Side-chain substitutions in a minibinder against a GNAT family N-acetyltransferase

The target is a GNAT family N-acetyltransferase from Actinomycetes.

Target sequence: MAYDLRAVIADGELLRGVVAELAAARLASIGQGLSLMPVTDELFDSVADGGGVGTLGFWGLPGGFEENLAAWSADGPVAYVEAEYFGGVGEQRAAVWNGGRIVLGPLHVEEGEPFPSGGSPISQALRRLGVVASAGEDEFAAVGLDRHRHSEAWIA

Starting binder sequence: MELTPKEKEKAIQHEKKRVRFRKFLEKLVKAIKNGEDTEKEEFLSPFPPVHRKDVIELAEDAKQYLAEGKDPIEELMKIMDKELN

Predicted structure:
């Protein structure tokens, strides 16, 4: 019943370049040419500044990692997303960098809050990455983010 | 025994998840006891579409515990603790 996700999502070619410079990083392909780089404990421990807690209201964003996200976004939009659910109860956050700066968010939806008119934070981030959803689905489903329920399962 | 900063943050997040889940279970059990339909759009609309089936299953489990004469909140909190530890 748990779902947890803490990941960088971007174009697959962009993220291949990123993991070439980060020994602890791994990728999984998702739909529509995007890839997902989970922020595993290993990656977190390798990149986090002292103190270790996230900025911008995120739970799992390693301290200082937003500078990496911004730098990587010189080549195209880069999203960082978090989802934490148990039994369908939880929260999500998302932000997108492009050209070295935040162009979406950080957005947050807590438990029991209705989604904004533009959709969930993660759907909005995926739309900024160019995801197209079919009628009756959201962008989350369109790229298959329900395929695994834990961040580390993506790279197992 | 002193916790590292990472262990402290994990403990804080775990307690936040427990408090959040318990509060929801209280609302869910109240809705069930009042005869509300927990599969209606009005009840499910606050949840991400991908997670709505989990809420439906949670409600079914709660109803089953009530039928068994058990406290559904106590039982479901035990399941959460086991899965998140």

All structures here are computer models, and every effect on binding is predicted from them rather than measured.

Round 1. The starting design is the first parent, the best design so far against which a variant is judged. K10N replaces a helix 1 lysine, salt-bridged to target Asp41, with a shorter, neutral asparagine. In the prediction, the change seems to do essentially nothing, and the parent stays. Asn10 only grazes target Arg6, while binder Phe21 gains contact with target Val89 and binder Leu58 loses target Met1. The salt bridge appears dispensable in this design.

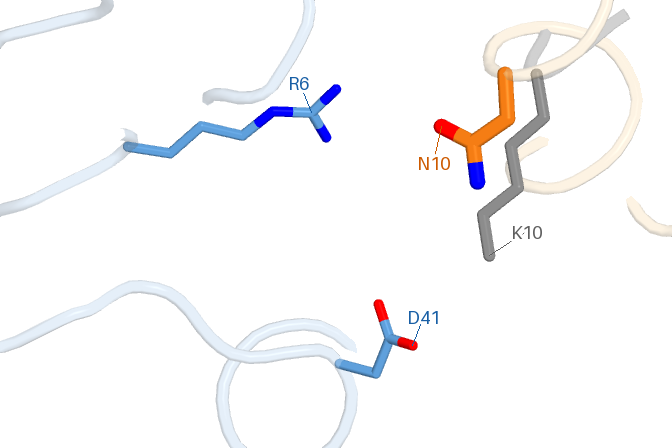
K10N, with the old side chain in gray, the new one in orange, and target Arg6 and Asp41 in blue. Dashes in these pictures mark polar contacts in a single prediction; only those that persist from model to model count as bonds in the text.

Round 2. F24I puts isoleucine in place of a helix 1 phenylalanine that rests on target Val89. The variant is predicted to bind less tightly than the parent and is set aside. It cannot be placed reliably on the target, so its contacts are unknown. Both residues are hydrophobic, which suggests that the ring's reach or shape matters.

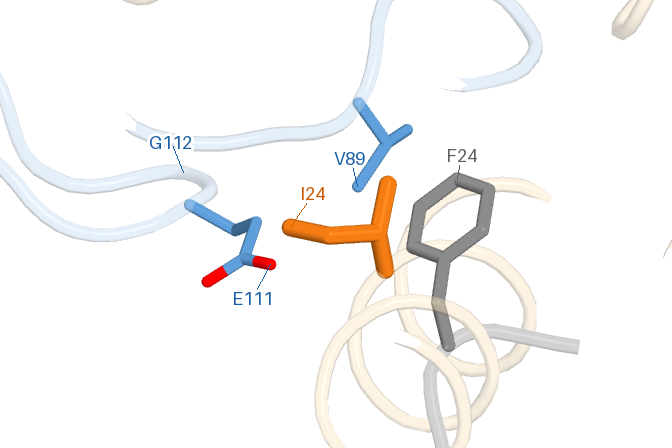
F24I, shown with target Val89, Glu111 and Gly112.

Round 3. K16R exchanges one positive residue for another in helix 1, where the lysine pairs with target Glu91. According to the prediction, K16R makes the binder no better or worse at holding the target, so Lys16 stays. Arginine keeps the salt bridge and also lies against target Trp59, an extra contact that apparently adds little.

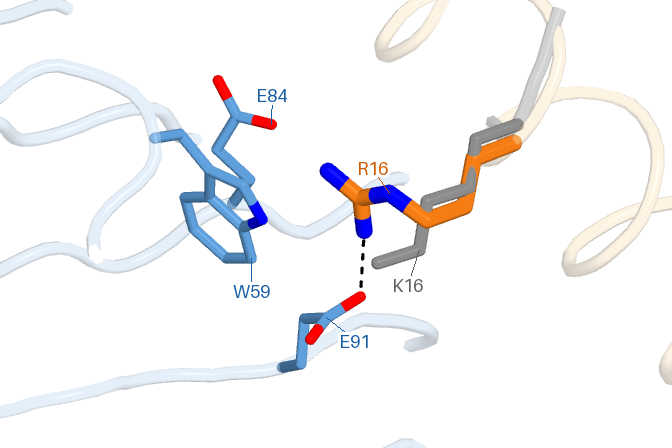
K16R, shown with target Trp59, Glu84 and Glu91.

Round 4. E57L swaps a helix 3 glutamate, which just brushes target Met1, for leucine. Predicted binding is preserved in this mutant, and the parent is unchanged. Leu57 finds no consistent partner on the target, so its hydrophobic surface probably has nothing to bury against.

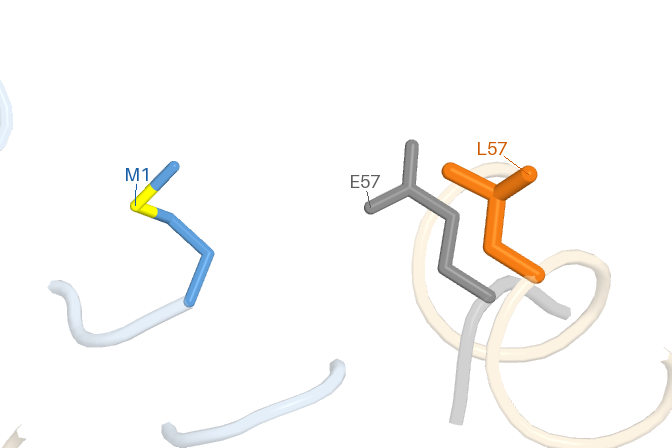
E57L, shown with target Met1.

Round 5. F21I removes a helix 1 aromatic ring that sits against target Phe86. The change seems to hurt predicted binding and is dropped. The model gives no dependable arrangement of this complex. A plausible reading is that the shorter, branched isoleucine cannot reproduce the broad contact between two rings.

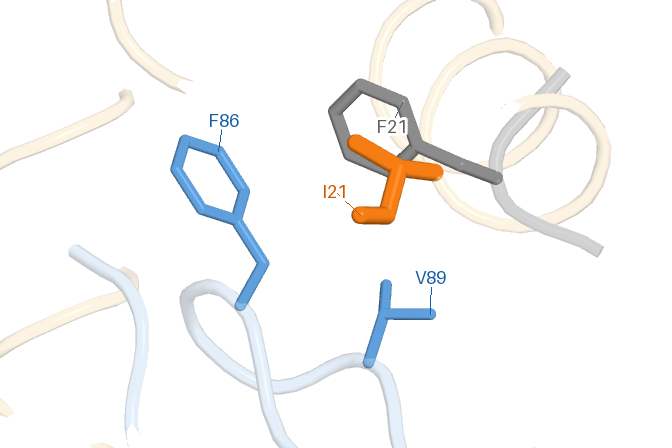
F21I, shown with target Phe86 and Val89.

Round 6. M80Q alters helix 4, where the methionine also leans on target Phe86. The modelled complex holds together less tightly than the parent's, so Met80 is retained. The variant's placement is too uncertain to read contacts from. Glutamine is close to methionine in size, so the likely problem is a polar amide where the target's ring favors a nonpolar neighbor.

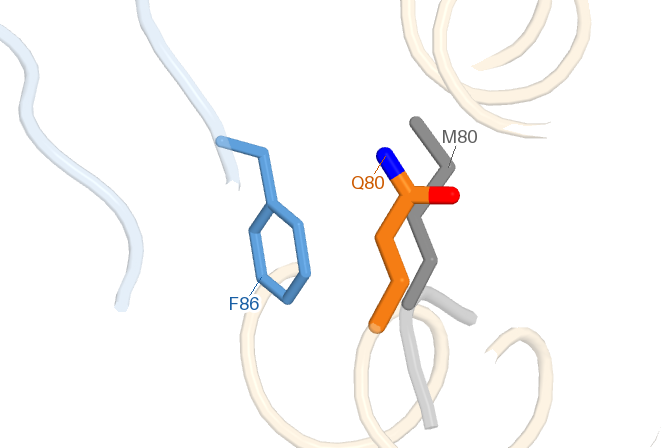
M80Q, shown with target Phe86.

Round 7. D54N neutralizes a helix 3 aspartate that lies against target Gly87 and forms a salt bridge with target Arg149. By the prediction, the binder becomes worse at holding the target, and the substitution is discarded. No trustworthy binding geometry emerges. Because asparagine nearly matches aspartate in shape, the lost negative charge is the most likely cause.

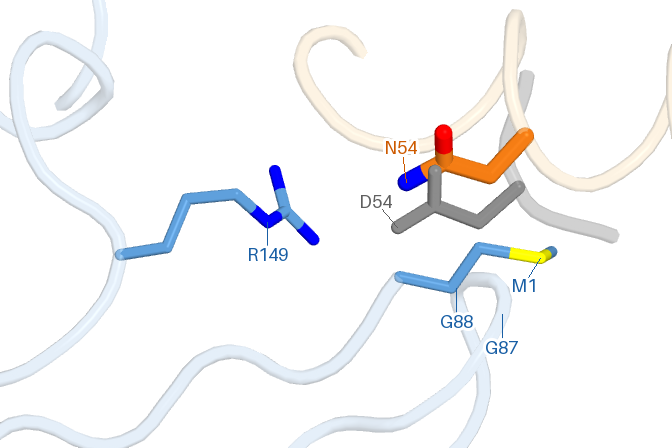
D54N, shown with target Met1, Gly87, Gly88 and Arg149.

Round 8. I79V trims one carbon from a helix 4 isoleucine in marginal contact with target Phe86. The mutant's computed binding is about the same, and the parent stands. Valine touches that ring just as lightly, suggesting that this position lies at the fringe of the interface.

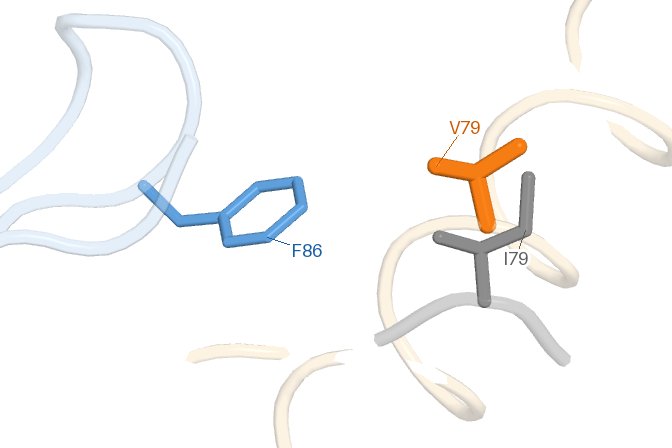
I79V, shown with target Phe86.

Round 9. R20Y replaces a helix 1 arginine that stretches over target Val89, Gly90 and Glu111 and forms salt bridges with target Glu91 and Glu111. The change seems to make no real difference to predicted binding, so Arg20 remains. Tyr20 keeps only the packing against Glu111. The contacts do not explain why losing so much costs so little.

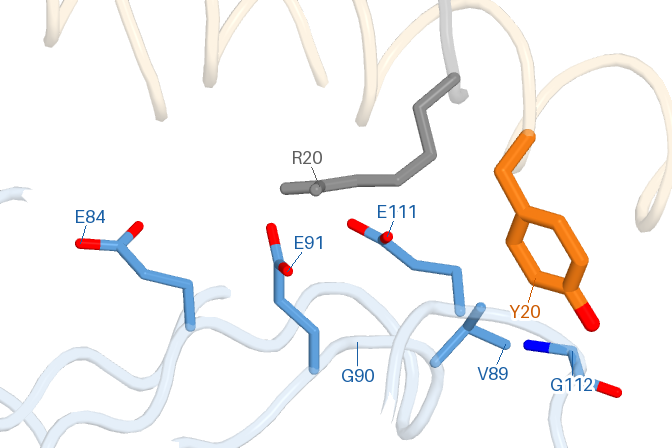
R20Y, shown with target Val89, Gly90, Glu91 and Glu111.

Round 10. K6L places leucine early in helix 1, where the lysine forms salt bridges with target Asp41 and Asp45. The variant is predicted to bind far more tightly than the parent and becomes the new parent. Leu6 nestles against target Phe44, while binder Pro5 gains contact with target Gly51 and binder Lys10 with target Trp59. Covering an aromatic surface is probably worth more here than ion pairs that must compete with water, and it may seat this end of the helix better.

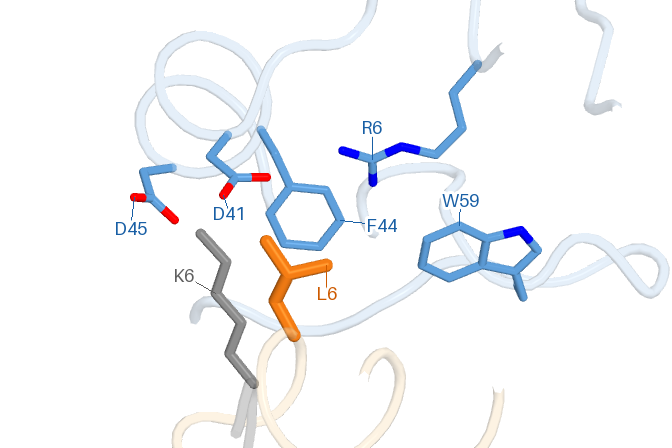
K6L, shown with target Asp41, Phe44, Asp45 and Trp59.

Round 11. L6T exchanges that leucine, which sits on target Phe44, for a smaller, polar threonine. According to the prediction, L6T makes the binder far worse at holding the target, so Leu6 stays. Thr6 merely skims target Asp45, and binder Glu9 and Lys10 both lose contact with target Trp59. This supports the idea that a sizeable nonpolar residue here steadies its neighbors too.

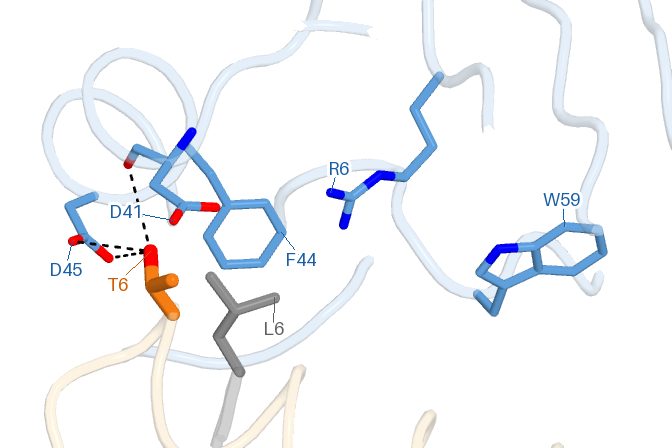
L6T, shown with target Asp41, Phe44, Asp45 and Trp59.

Round 12. L58V shortens a helix 3 leucine that, in the current parent, hardly reaches target Gly87. Predicted binding is enhanced, and the parent now carries K6L/L58V. Val58 fits against both Met1 and Gly87 of the target. The smaller residue makes more contact, perhaps because its compact shape suits a close approach to the target's glycine-rich loop.

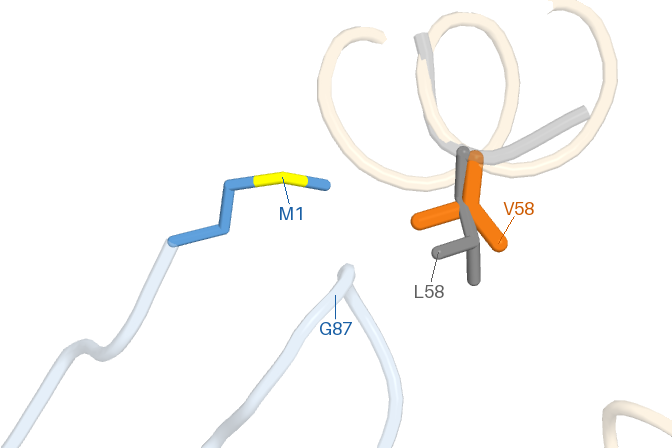
L58V, shown with target Met1 and Gly87.

Round 13. K10W returns to the helix 1 lysine, which now pairs with target Asp41, rests on target Trp59 and lies near the like charge of target Arg6. The change seems to hurt in the prediction and is not kept. Trp10 contacts target Glu84 in place of the former partners. Since asparagine gives up the salt bridge harmlessly in round 1, albeit in another parent, tryptophan's bulk or the lost Trp59 contact is the likelier cause.

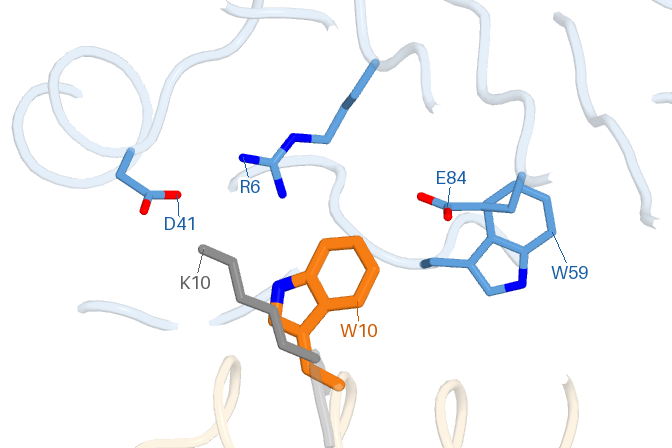
K10W, shown with target Arg6, Asp41, Trp59 and Glu84.

Round 14. P48I replaces a binder loop proline that lies against target Tyr85 and Phe115. The variant is expected to bind about as tightly as the parent, which keeps its proline. Ile48 retains only the Phe115 contact, so another nonpolar side chain appears adequate even without proline's rigidity.

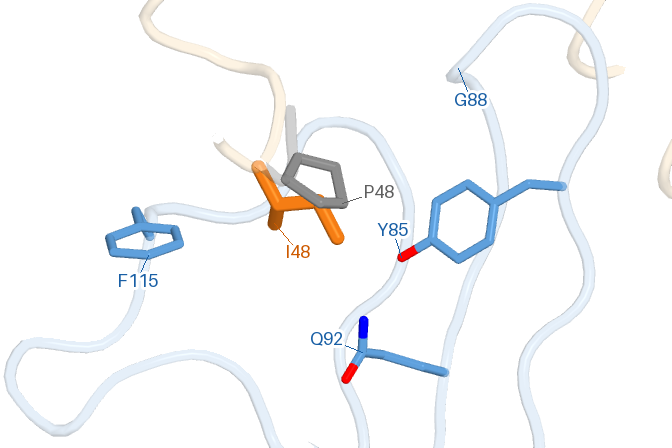
P48I, shown with target Tyr85, Gly88, Gln92 and Phe115.

Round 15. L6E puts a negative charge where the helix 1 leucine meets target Phe44. The prediction makes this binder far worse at holding the target, and Leu6 is again retained. Glu6 has no stable contact, binder Pro5 loses target Gly51, and binder Glu9 loses target Val53 and Trp59, although binder Pro49 gains target Asp138. As with threonine, lost hydrophobic packing is the probable cause, and repulsion from target Asp41 and Asp45 may add to it.

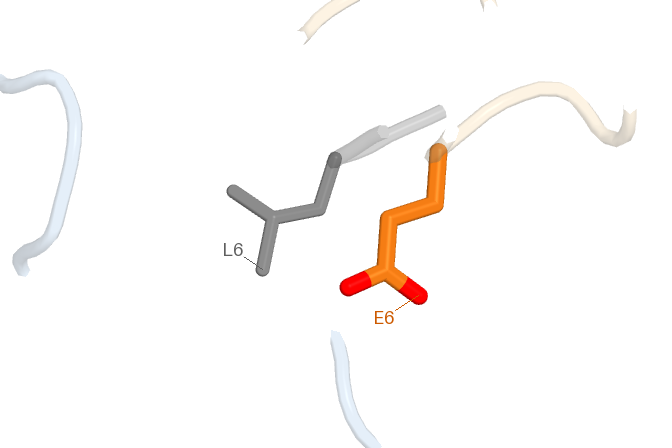
L6E, with the old binder laid onto the new pose and no target residue near enough to be drawn.

Round 16. E83F changes a helix 4 glutamate that hydrogen-bonds to the backbone of target Met1 and Ala2 and presses against target Met1 and Phe86. The mutant's predicted binding is diminished, so Glu83 stays. Phe83 still meets target Phe86, and binder Leu6 gains contact with target Asp41, but the hydrogen bonds are gone. Ring packing apparently cannot make up for them.

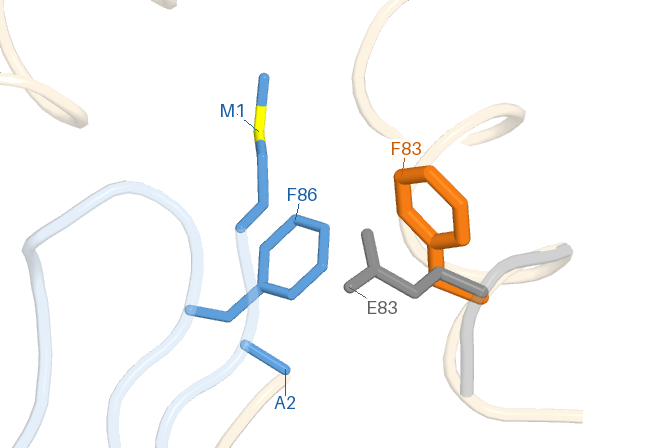
E83F, shown with target Met1, Ala2 and Phe86.

Round 17. V50E introduces glutamate at a binder loop valine that touches target Phe140 and Ala141. The variant is predicted to bind more tightly than the parent and takes its place. Glu50 keeps the Phe140 contact and hydrogen-bonds to target Gln92 and Ser120. Binder Pro49 also gains target Phe115, and binder Lys16 no longer sits near the like charge of target Arg93. The new hydrogen bonds, perhaps helped by these shifts, seem to outweigh placing a negative charge close to target Asp138.

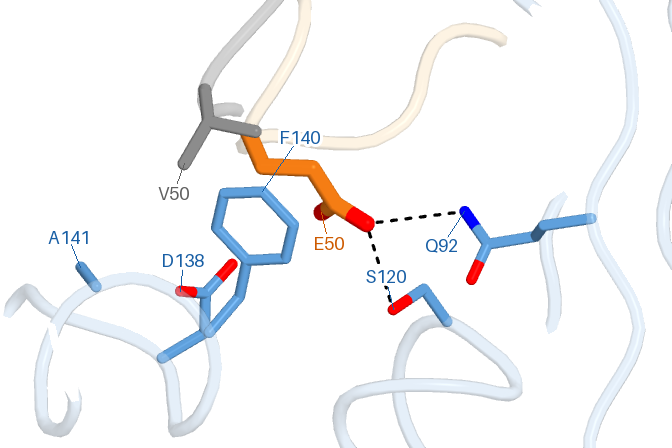
V50E, shown with target Gln92, Ser120, Asp138, Phe140 and Ala141.

The best design of the series is K6L/V50E/L58V, which has a confidently modelled interface and is predicted to bind far better than the start.

Final binder sequence: MELTPLEKEKAIQHEKKRVRFRKFLEKLVKAIKNGEDTEKEEFLSPFPPEHRKDVIEVAEDAKQYLAEGKDPIEELMKIMDKELN

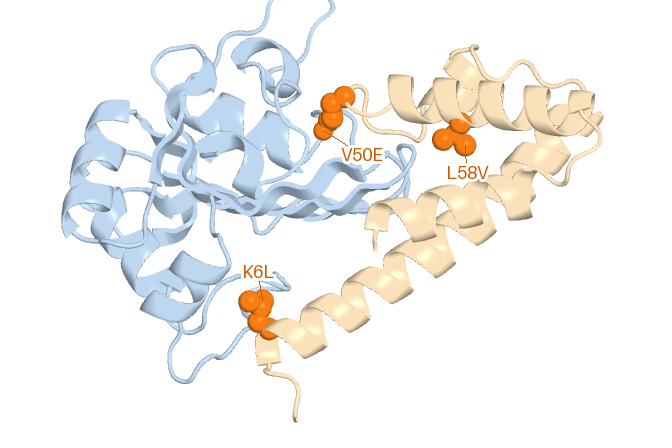
The whole final complex, with the target in pale blue, the binder in pale orange and the side chains that differ from the start as orange spheres.

For this target, the predictions most strongly favor a hydrophobic residue at binder position 6, where leucine covers target Phe44 and far outperforms lysine, threonine and glutamate. They also favor a close fit around the target's segment from Phe86 to Val89, supplied by aromatic rings at binder positions 21 and 24, nonpolar methionine at 80 and compact valine at 58. Acidic side chains are favored where they have specific partners: binder Asp54 with target Arg149, binder Glu83 with the target's N-terminal backbone, and binder Glu50 with target Gln92 and Ser120.

The predictions argue against trading the binder's rings at 21 and 24 for isoleucine, making 80 polar or neutralizing 54, although the reasons there rest on the parent's contacts alone. They also disfavor tryptophan at 10 and phenylalanine at 83. Binder positions 16, 20, 48, 57 and 79 each tolerate the one substitution tried, without predicted gain.